The site on this DUF484 family protein posed a problem of mixed chemistry. Its helices and loops place aliphatic and aromatic side chains among amides and charges, so a binder had to cover nonpolar surface without leaving buried polar groups unpaired. All structures and binding effects described here were computed, and none was measured in a laboratory.

The target sequence was: MLEPLSDNDSQSQSQIEQEELVAHWLLSTPGFFDRHPHLLMSIDLGSSLDGRVLSLQEKQMNVLRNQNRDLNRRTSEMLRFGVENDKTQNLMVKWLEDLCSKRTKDDVIENITHGLNEMFAVGQVEYIKPTDIDEIILDNLNKEIIVGSLPADINFPSIQINEEVGSFALVPLHIHTQKLGAILFISKDISKYTLDTGLVYLEQLGRLAAAALSRFEEE

The starting design, a 68-residue minibinder, was: MRRFNFDDDDDDDDDIEEYLEAHRATTSILVELIKSIRTGDESRVLKLALLWRKAGSAFFYFFFPFPI

The predicted pose of the binder on its target:
Amino acid sequence: MLEPLSDNDSQSQSQIEQEELVAHWLLSTPGFFDRHPHLLMSIDLGSSLDGRVLSLQEKQMNVLRNQNRDLNRRTSEMLRFGVENDKTQNLMVKWLEDLCSKRTKDDVIENITHGLNEMFAVGQVEYIKPTDIDEIILDNLNKEIIVGSLPADINFPSIQINEEVGSFALVPLHIHTQKLGAILFISKDISKYTLDTGLVYLEQLGRLAAAALSRFEEE
Amino acid sequence: MRRFNFDDDDDDDDDIEEYLEAHRATTSILVELIKSIRTGDESRVLKLALLWRKAGSAFFYFFFPFPI
């Protein structure tokens, strides 16, 4: 740790030795300023010196340019995500309006399969009855939505896959203690339903669809 | 929501707290939506759906894609 500089001869000698240790450490520590870019912004050189001042200032400018480029990229991503999510939320409100107008179980199922597929251009959306879902898969669905890309993982008896499977999401229909099955989303886009995507709207969709289906469970 | 992308370690606690507040608000509205759907109260569903949309405009929703 550096001590403040002093004009005292004995302190000046100790400061020179400490400064040499710091300089040696910096020279032997590649990437130090890349890991601590704020130091380049904070260093006060006091007076302009020839090549050394210009070199440090050029490094500071490159750090600023890289930060600006990174901020611009992140801002563009945030705007894109915001626009896409806002559009999705608006369509979910419209879907809810349609769902609440349905008066029979068959019409509700049609709305959560064909209606969702039309509204969101998914590819294929199917309702999977709880009796068609393996108990092991049902237990996993209690914890989380299942995503994947392999058609063999979604081979259910009541459906026929109409689309090329790039990715799929299996969304539970749970409300309170009732397990009403699942909704299967199939898309040809391999990147749509992955572990790297957010599942918030799918989770909300599943809970809302389960609420609508539960209206018909009192026979 | 298992994936957060934080750019700056200094902001991690604030971003997490904003996420948790938005999540709690969305969850509360979702519970009321479920109740209104089960009772068939279409006008209340619409009012709650607009609040649900407003909660979905929270800051953390700009960090993740949420496809359907």

The starting design served as the first parent. It could not be placed reliably on the target, so what its residues touched was unknown.

The first variant, D7A+F59G+P67G, removed a charge from the binder's N-terminal loop, an aromatic ring from its second helix and a proline from its C-terminal loop, or tail. With these substitutions in place, the binder appeared to match the parent in predicted binding. None of the new residues had a dependable position on the target, and the parent was kept.

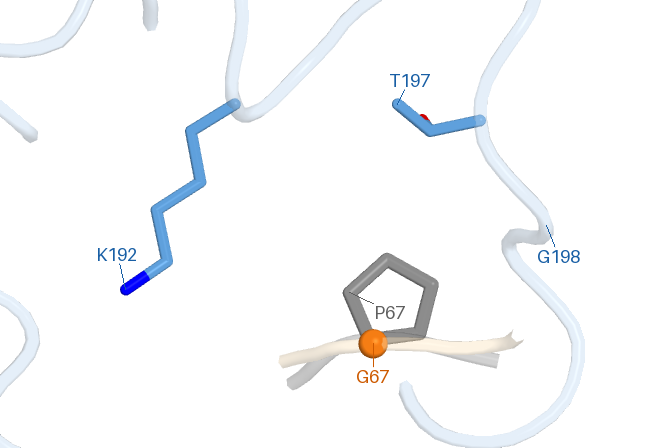
Binder substitution P67G is shown with target K192, T197 and G198, with the old side chain in gray, the new residue in orange and the target residues in blue. Only one of the repeated predictions is pictured each time, with dashes for its possible hydrogen bonds; the text counts only contacts that most of the models share.

F66L exchanged an aromatic tail residue of unknown contacts for a branched aliphatic one. It was predicted to be binding-neutral. Binder L66 lay against target N85, G198 and Y201, and its backbone hydrogen-bonded to that same asparagine. These contacts brought no evident advantage in this parent, and the variant was set aside.

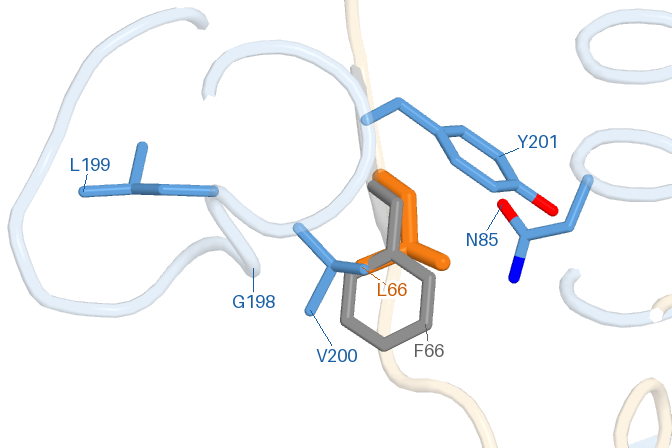
Binder substitution F66L is shown with target N85, G198, L199, V200 and Y201.

F63L made the same exchange just past the binder's second helix, where the old ring had no established partner. There was reason to expect binding to be neither stronger nor weaker. The leucine could not be located on the target either, and the parent stayed.

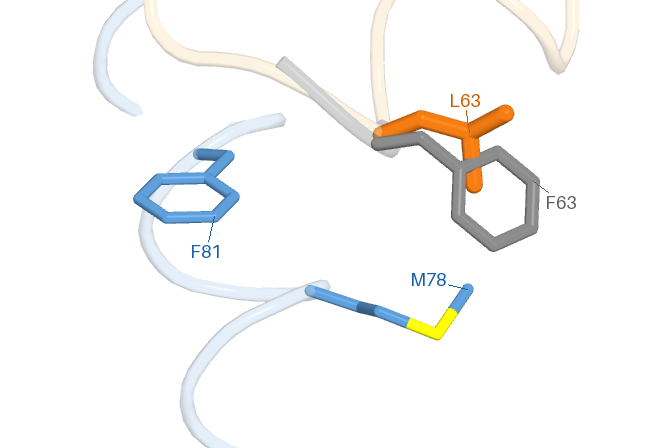
Binder substitution F63L is shown with target M78 and F81.

E42Q+F62I+F64L neutralized an acid in the second helix and made two phenylalanines aliphatic, one in that helix and one in the tail. Binding was expected to stay level with the parent. The binding mode remained unresolved, and none of the three was kept.

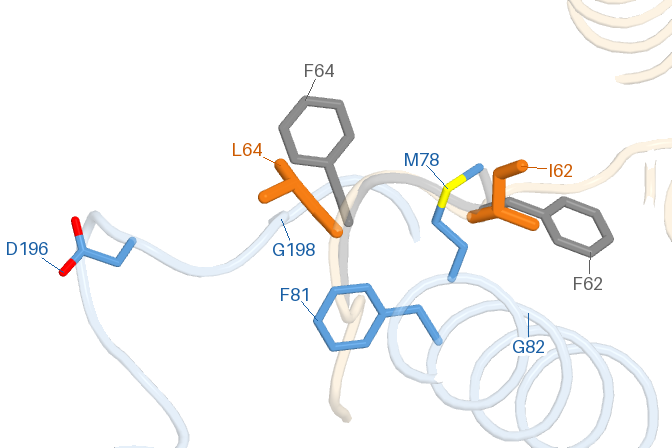
Binder substitutions F62I+F64L are shown with target M78, F81, G82, D196 and G198.

R38N+F62H+F66N removed a charge from the loop between the binder's helices and put polar groups in place of two phenylalanines, in the second helix and the tail. This made predicted binding no different. There were no trustworthy contacts to interpret, and the parent was retained.

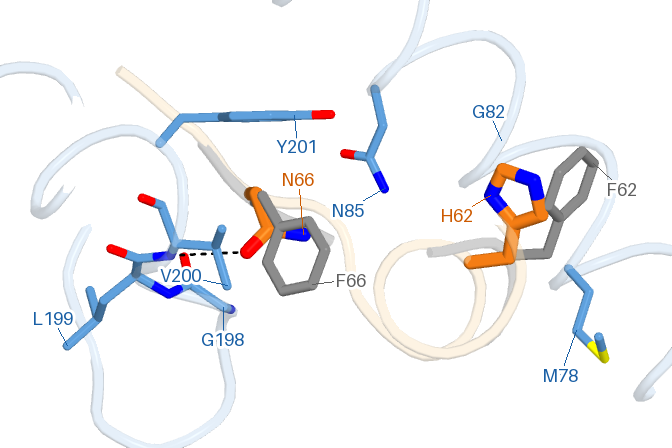
Binder substitutions F62H+F66N are shown with target M78, G82, N85 and G198 through Y201.

R2M replaced an arginine of unknown contacts near the binder's N-terminus with a flexible nonpolar residue. The prediction was a probable wash. The methionine found no definite place on the target and was not carried forward.

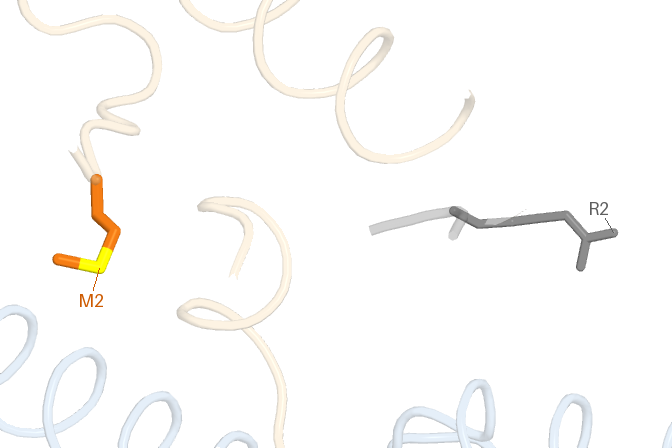
Binder substitution R2M is shown with the old binder laid onto the new pose and no target residue near enough to draw.

R38E+W52N reversed a charge in the binder's connecting loop and replaced a second-helix tryptophan with a small amide. Neither old residue had known partners. With the pair in place, the modelled binder appeared to underperform the parent, and both were dropped. No reliable contacts explained the loss. Asparagine may have weakened the helix or its packing, but that could not be separated from the charge reversal.

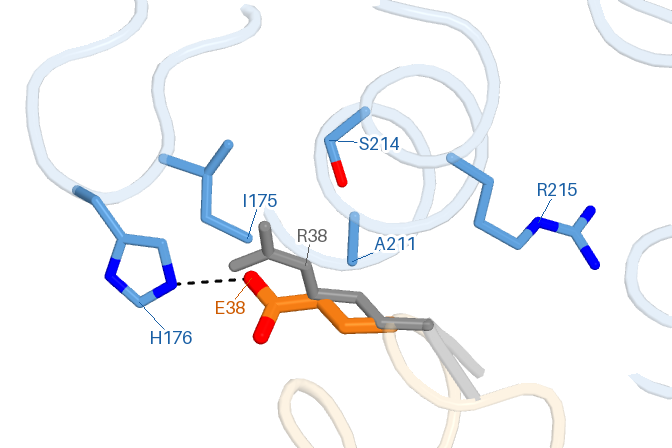
Binder substitution R38E is shown with target I175, H176, A211, S214 and R215.

L33F+A49L+F66Y enlarged a residue in each binder helix and added a hydroxyl to a tail ring, again with the original contacts unknown. The combination was a predicted loss for binding and was discarded. Crowding was a possible cause, although the uncertain placement gave no grounds to blame any one substitution.

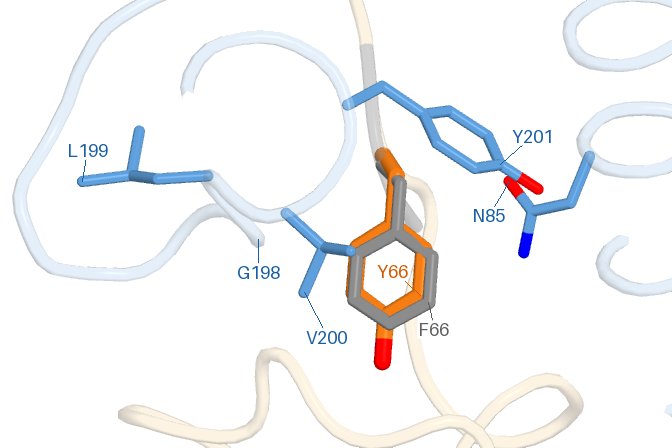
Binder substitution F66Y is shown with target N85, G198, L199, V200 and Y201.

R3L made another N-terminal arginine hydrophobic, also one with no assigned partner. There was reason to expect no change in binding strength. The complex was still poorly defined, and the starting design remained the parent.

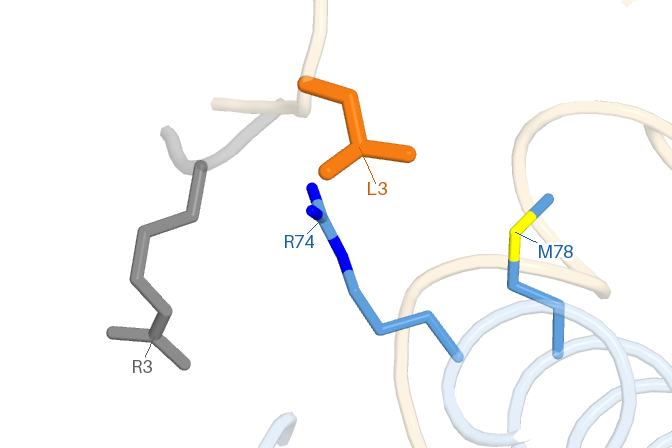
Binder substitution R3L is shown with target R74 and M78, with the old binder laid onto the new pose.

F64G removed the whole side chain from a tail residue whose contacts were undetermined. Binding was expected to increase relative to the parent, and this variant took its place. Binder G64 only grazed target F81 and N85, so direct packing hardly explained the gain. Glycine may instead have relieved crowding or allowed a backbone turn that settled the tail. The earlier variant containing F64L had brought no gain, consistent with leucine still being too large or too restricted.

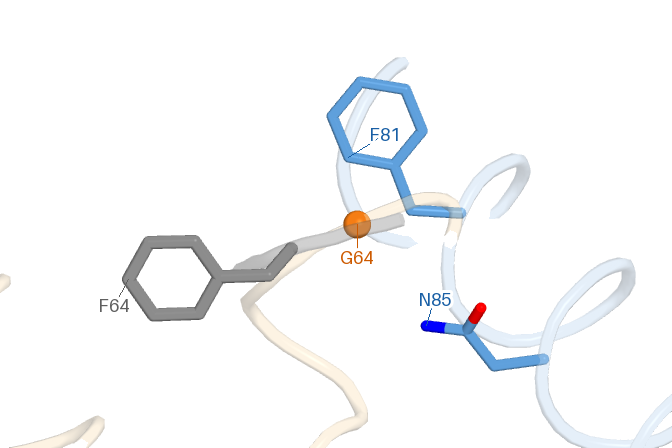
Binder substitution F64G is shown with target F81 and N85.

F66L was then tried on the parent carrying G64. Here binder F66 rested on target G198, V200 and Y201, with a backbone hydrogen bond to target N85. The substitution made predicted binding stronger and was kept. Binder L66 preserved the hydrogen bond and fitted against target N85, G198 and Y201, while binder G64 gained its own backbone bond to target N85. Binder F62 lost contact with target M78, as did binder P65 with target E84. Because F66L had been neutral in the starting design, its benefit probably depended on a tail conformation that the glycine allowed.

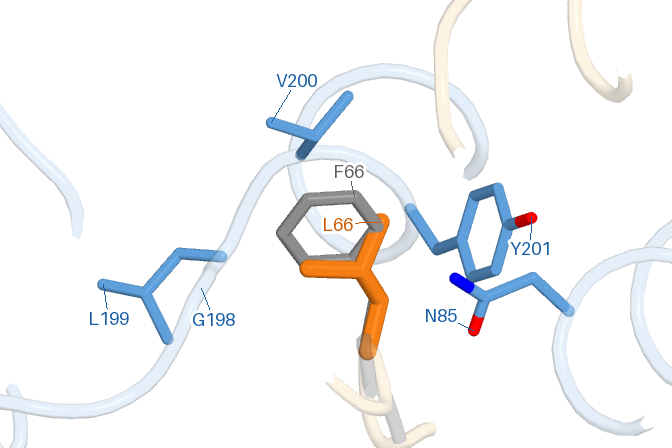
Binder substitution F66L is shown beside target N85 and G198 through Y201.

G64V put a β-branched side chain on the tail glycine, whose backbone was hydrogen-bonded to target N85. The prediction was a probable impairment, and a large one, so glycine stayed. The binder could no longer be placed with confidence. Valine restricts backbone angles and adds bulk close to the chain, which supported the inference that this position needed glycine's flexibility or small size.

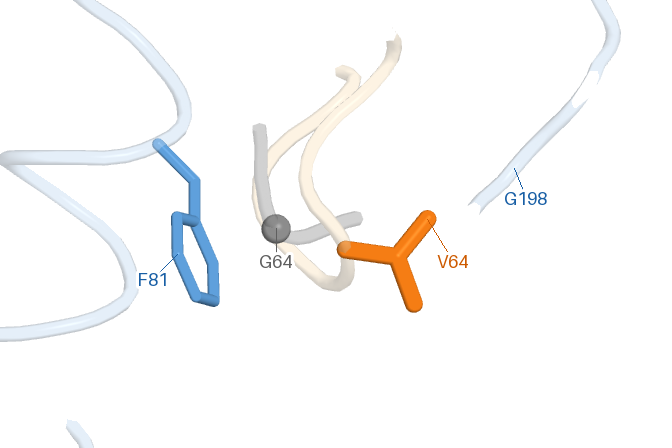
Binder substitution G64V is shown with target F81 and G198.

S28D+P65R+P67V added an acid to the first helix and replaced both tail prolines. Binder S28 had no consistent target contact, while binder P65 touched target F81 and binder P67 touched target K192. With all three in place, the binder was predicted to outbind the parent, and it became the new parent.

Binder R65 still lay on target F81, but also formed a salt bridge with target D189 and hydrogen bonds to the side chain and backbone of target S191. Binder V67 contacted target K192 and Y193, and both new tail residues made backbone-to-backbone hydrogen bonds with target G198. Proline lacks an amide hydrogen, so replacing it plausibly helped this pairing, though no substitution was tested alone. Binder D28 had no regular partner in this model.

Elsewhere, binder F62, L66 and I68 gained contacts with target M78, V200 and L202, respectively. Binder A49 left target V93, and target N85 lost its packing with binder F60 and its hydrogen bond to binder L66.

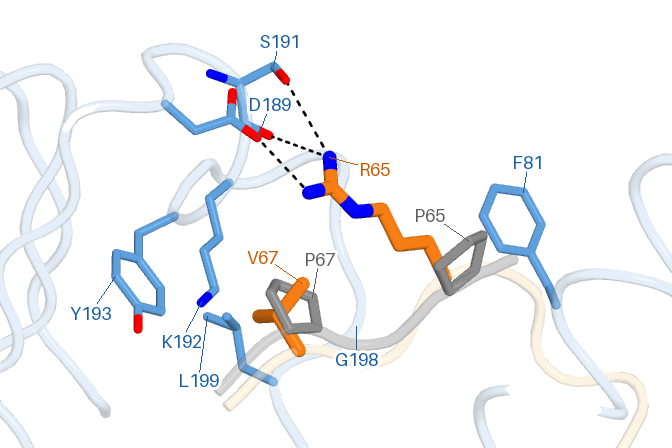
Binder substitutions P65R+P67V are shown with target F81, D189, S191, K192, Y193, G198 and L199.

I37S+F63L altered two binder loop residues. I37 had nestled against target L96, L208, A211 and A212, whereas F63 only brushed target N85. The pair was a predicted gain for binding and was carried forward. Binder S37 made only a glancing contact with target R215, and binder L63 likewise with target N85.

The binder shifted, however, bringing its H23 against target Y201 and Q204 and letting its T27 hydrogen-bond to target Q204. Binder L33, I34 and R38 lost contacts with target L96, R207 and I175, respectively. Removing the isoleucine may have let the first helix reseat more favorably. F63L had been neutral alone, but in a different parent, so the credit stayed with the pair.

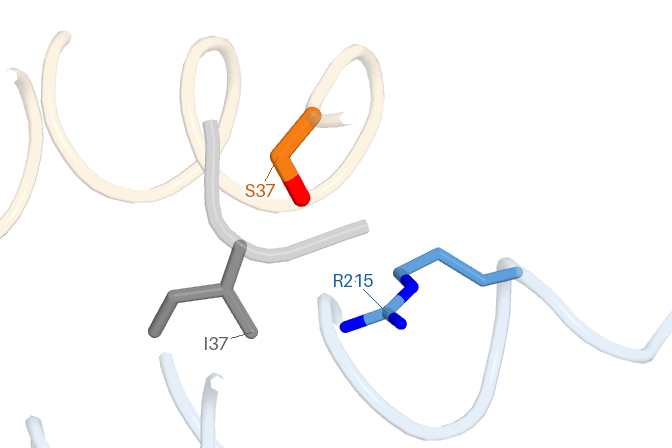
Binder substitution I37S is shown with target R215, with the old binder laid onto the new pose.

H23N put a smaller amide in place of the first-helix histidine that lay against target V200, Y201 and Q204. There was reason to expect much weaker binding, and the parent was kept. Binder N23 hydrogen-bonded to target Q204 but did not reproduce the ring's packing. Binder T27 lost its hydrogen bond and packing with target Q204, and binder R53 lost its bond to the backbone of target D86. New contacts from binder A49, W52 and F60 to target V93, Q204 and G82, respectively, did not compensate. The imidazole probably suited this partly polar patch by covering surface that asparagine could not.

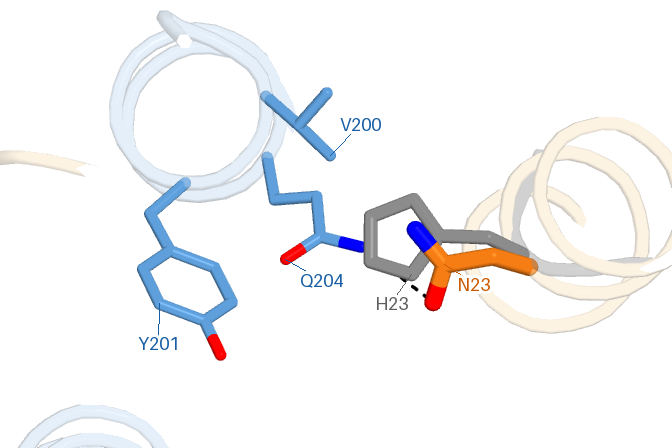
Binder substitution H23N is shown with target V200, Y201 and Q204.

The best design carried S28D+I37S+F63L+F64G+P65R+F66L+P67V and was predicted to bind far better than the start, with a confidently modelled interface. Its sequence was: MRRFNFDDDDDDDDDIEEYLEAHRATTDILVELIKSSRTGDESRVLKLALLWRKAGSAFFYFLGRLVI

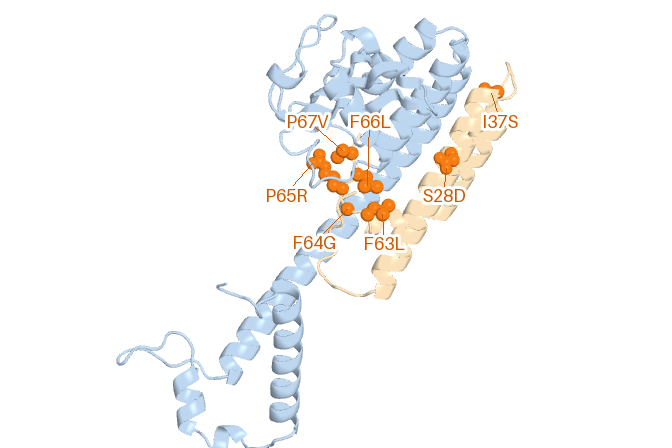
The whole final complex is shown with the target in pale blue, the binder in pale orange and the side chains that differ from the start as orange spheres.

The predictions favored a binder whose tail offered the target its backbone as well as its side chains. That meant glycine at 64 and leucine at 66, both bonded through the backbone to target N85 in the final model. In place of prolines, it meant arginine at 65 reaching target D189 and S191, and a compact nonpolar residue at 67, both paired with target G198. Binder I68, never varied, filled a largely hydrophobic pocket of target T88, M92, F120, Y201, L202 and L205.

On the first helix, the predictions favored the histidine ring at 23, with binder T27 hydrogen-bonded to target Q204. Aliphatic binder residues L30, V31 and I34 covered the patch around target L208 and A211, and binder D28 ended in a salt bridge with target R207. On the second helix, binder V45 and L50 met target L96 and V93, binder R53 paired with target D86, and the aromatic residues at 60 to 62 lay along target M78 to Q89. Most of these helical contacts were never tested individually.

The clearest things to avoid were valine at 64, and probably other bulky residues there, and asparagine at 23. A large hydrophobic residue at 37 was not needed despite its many contacts, since the predictions preferred a small polar serine there, together with leucine at 63.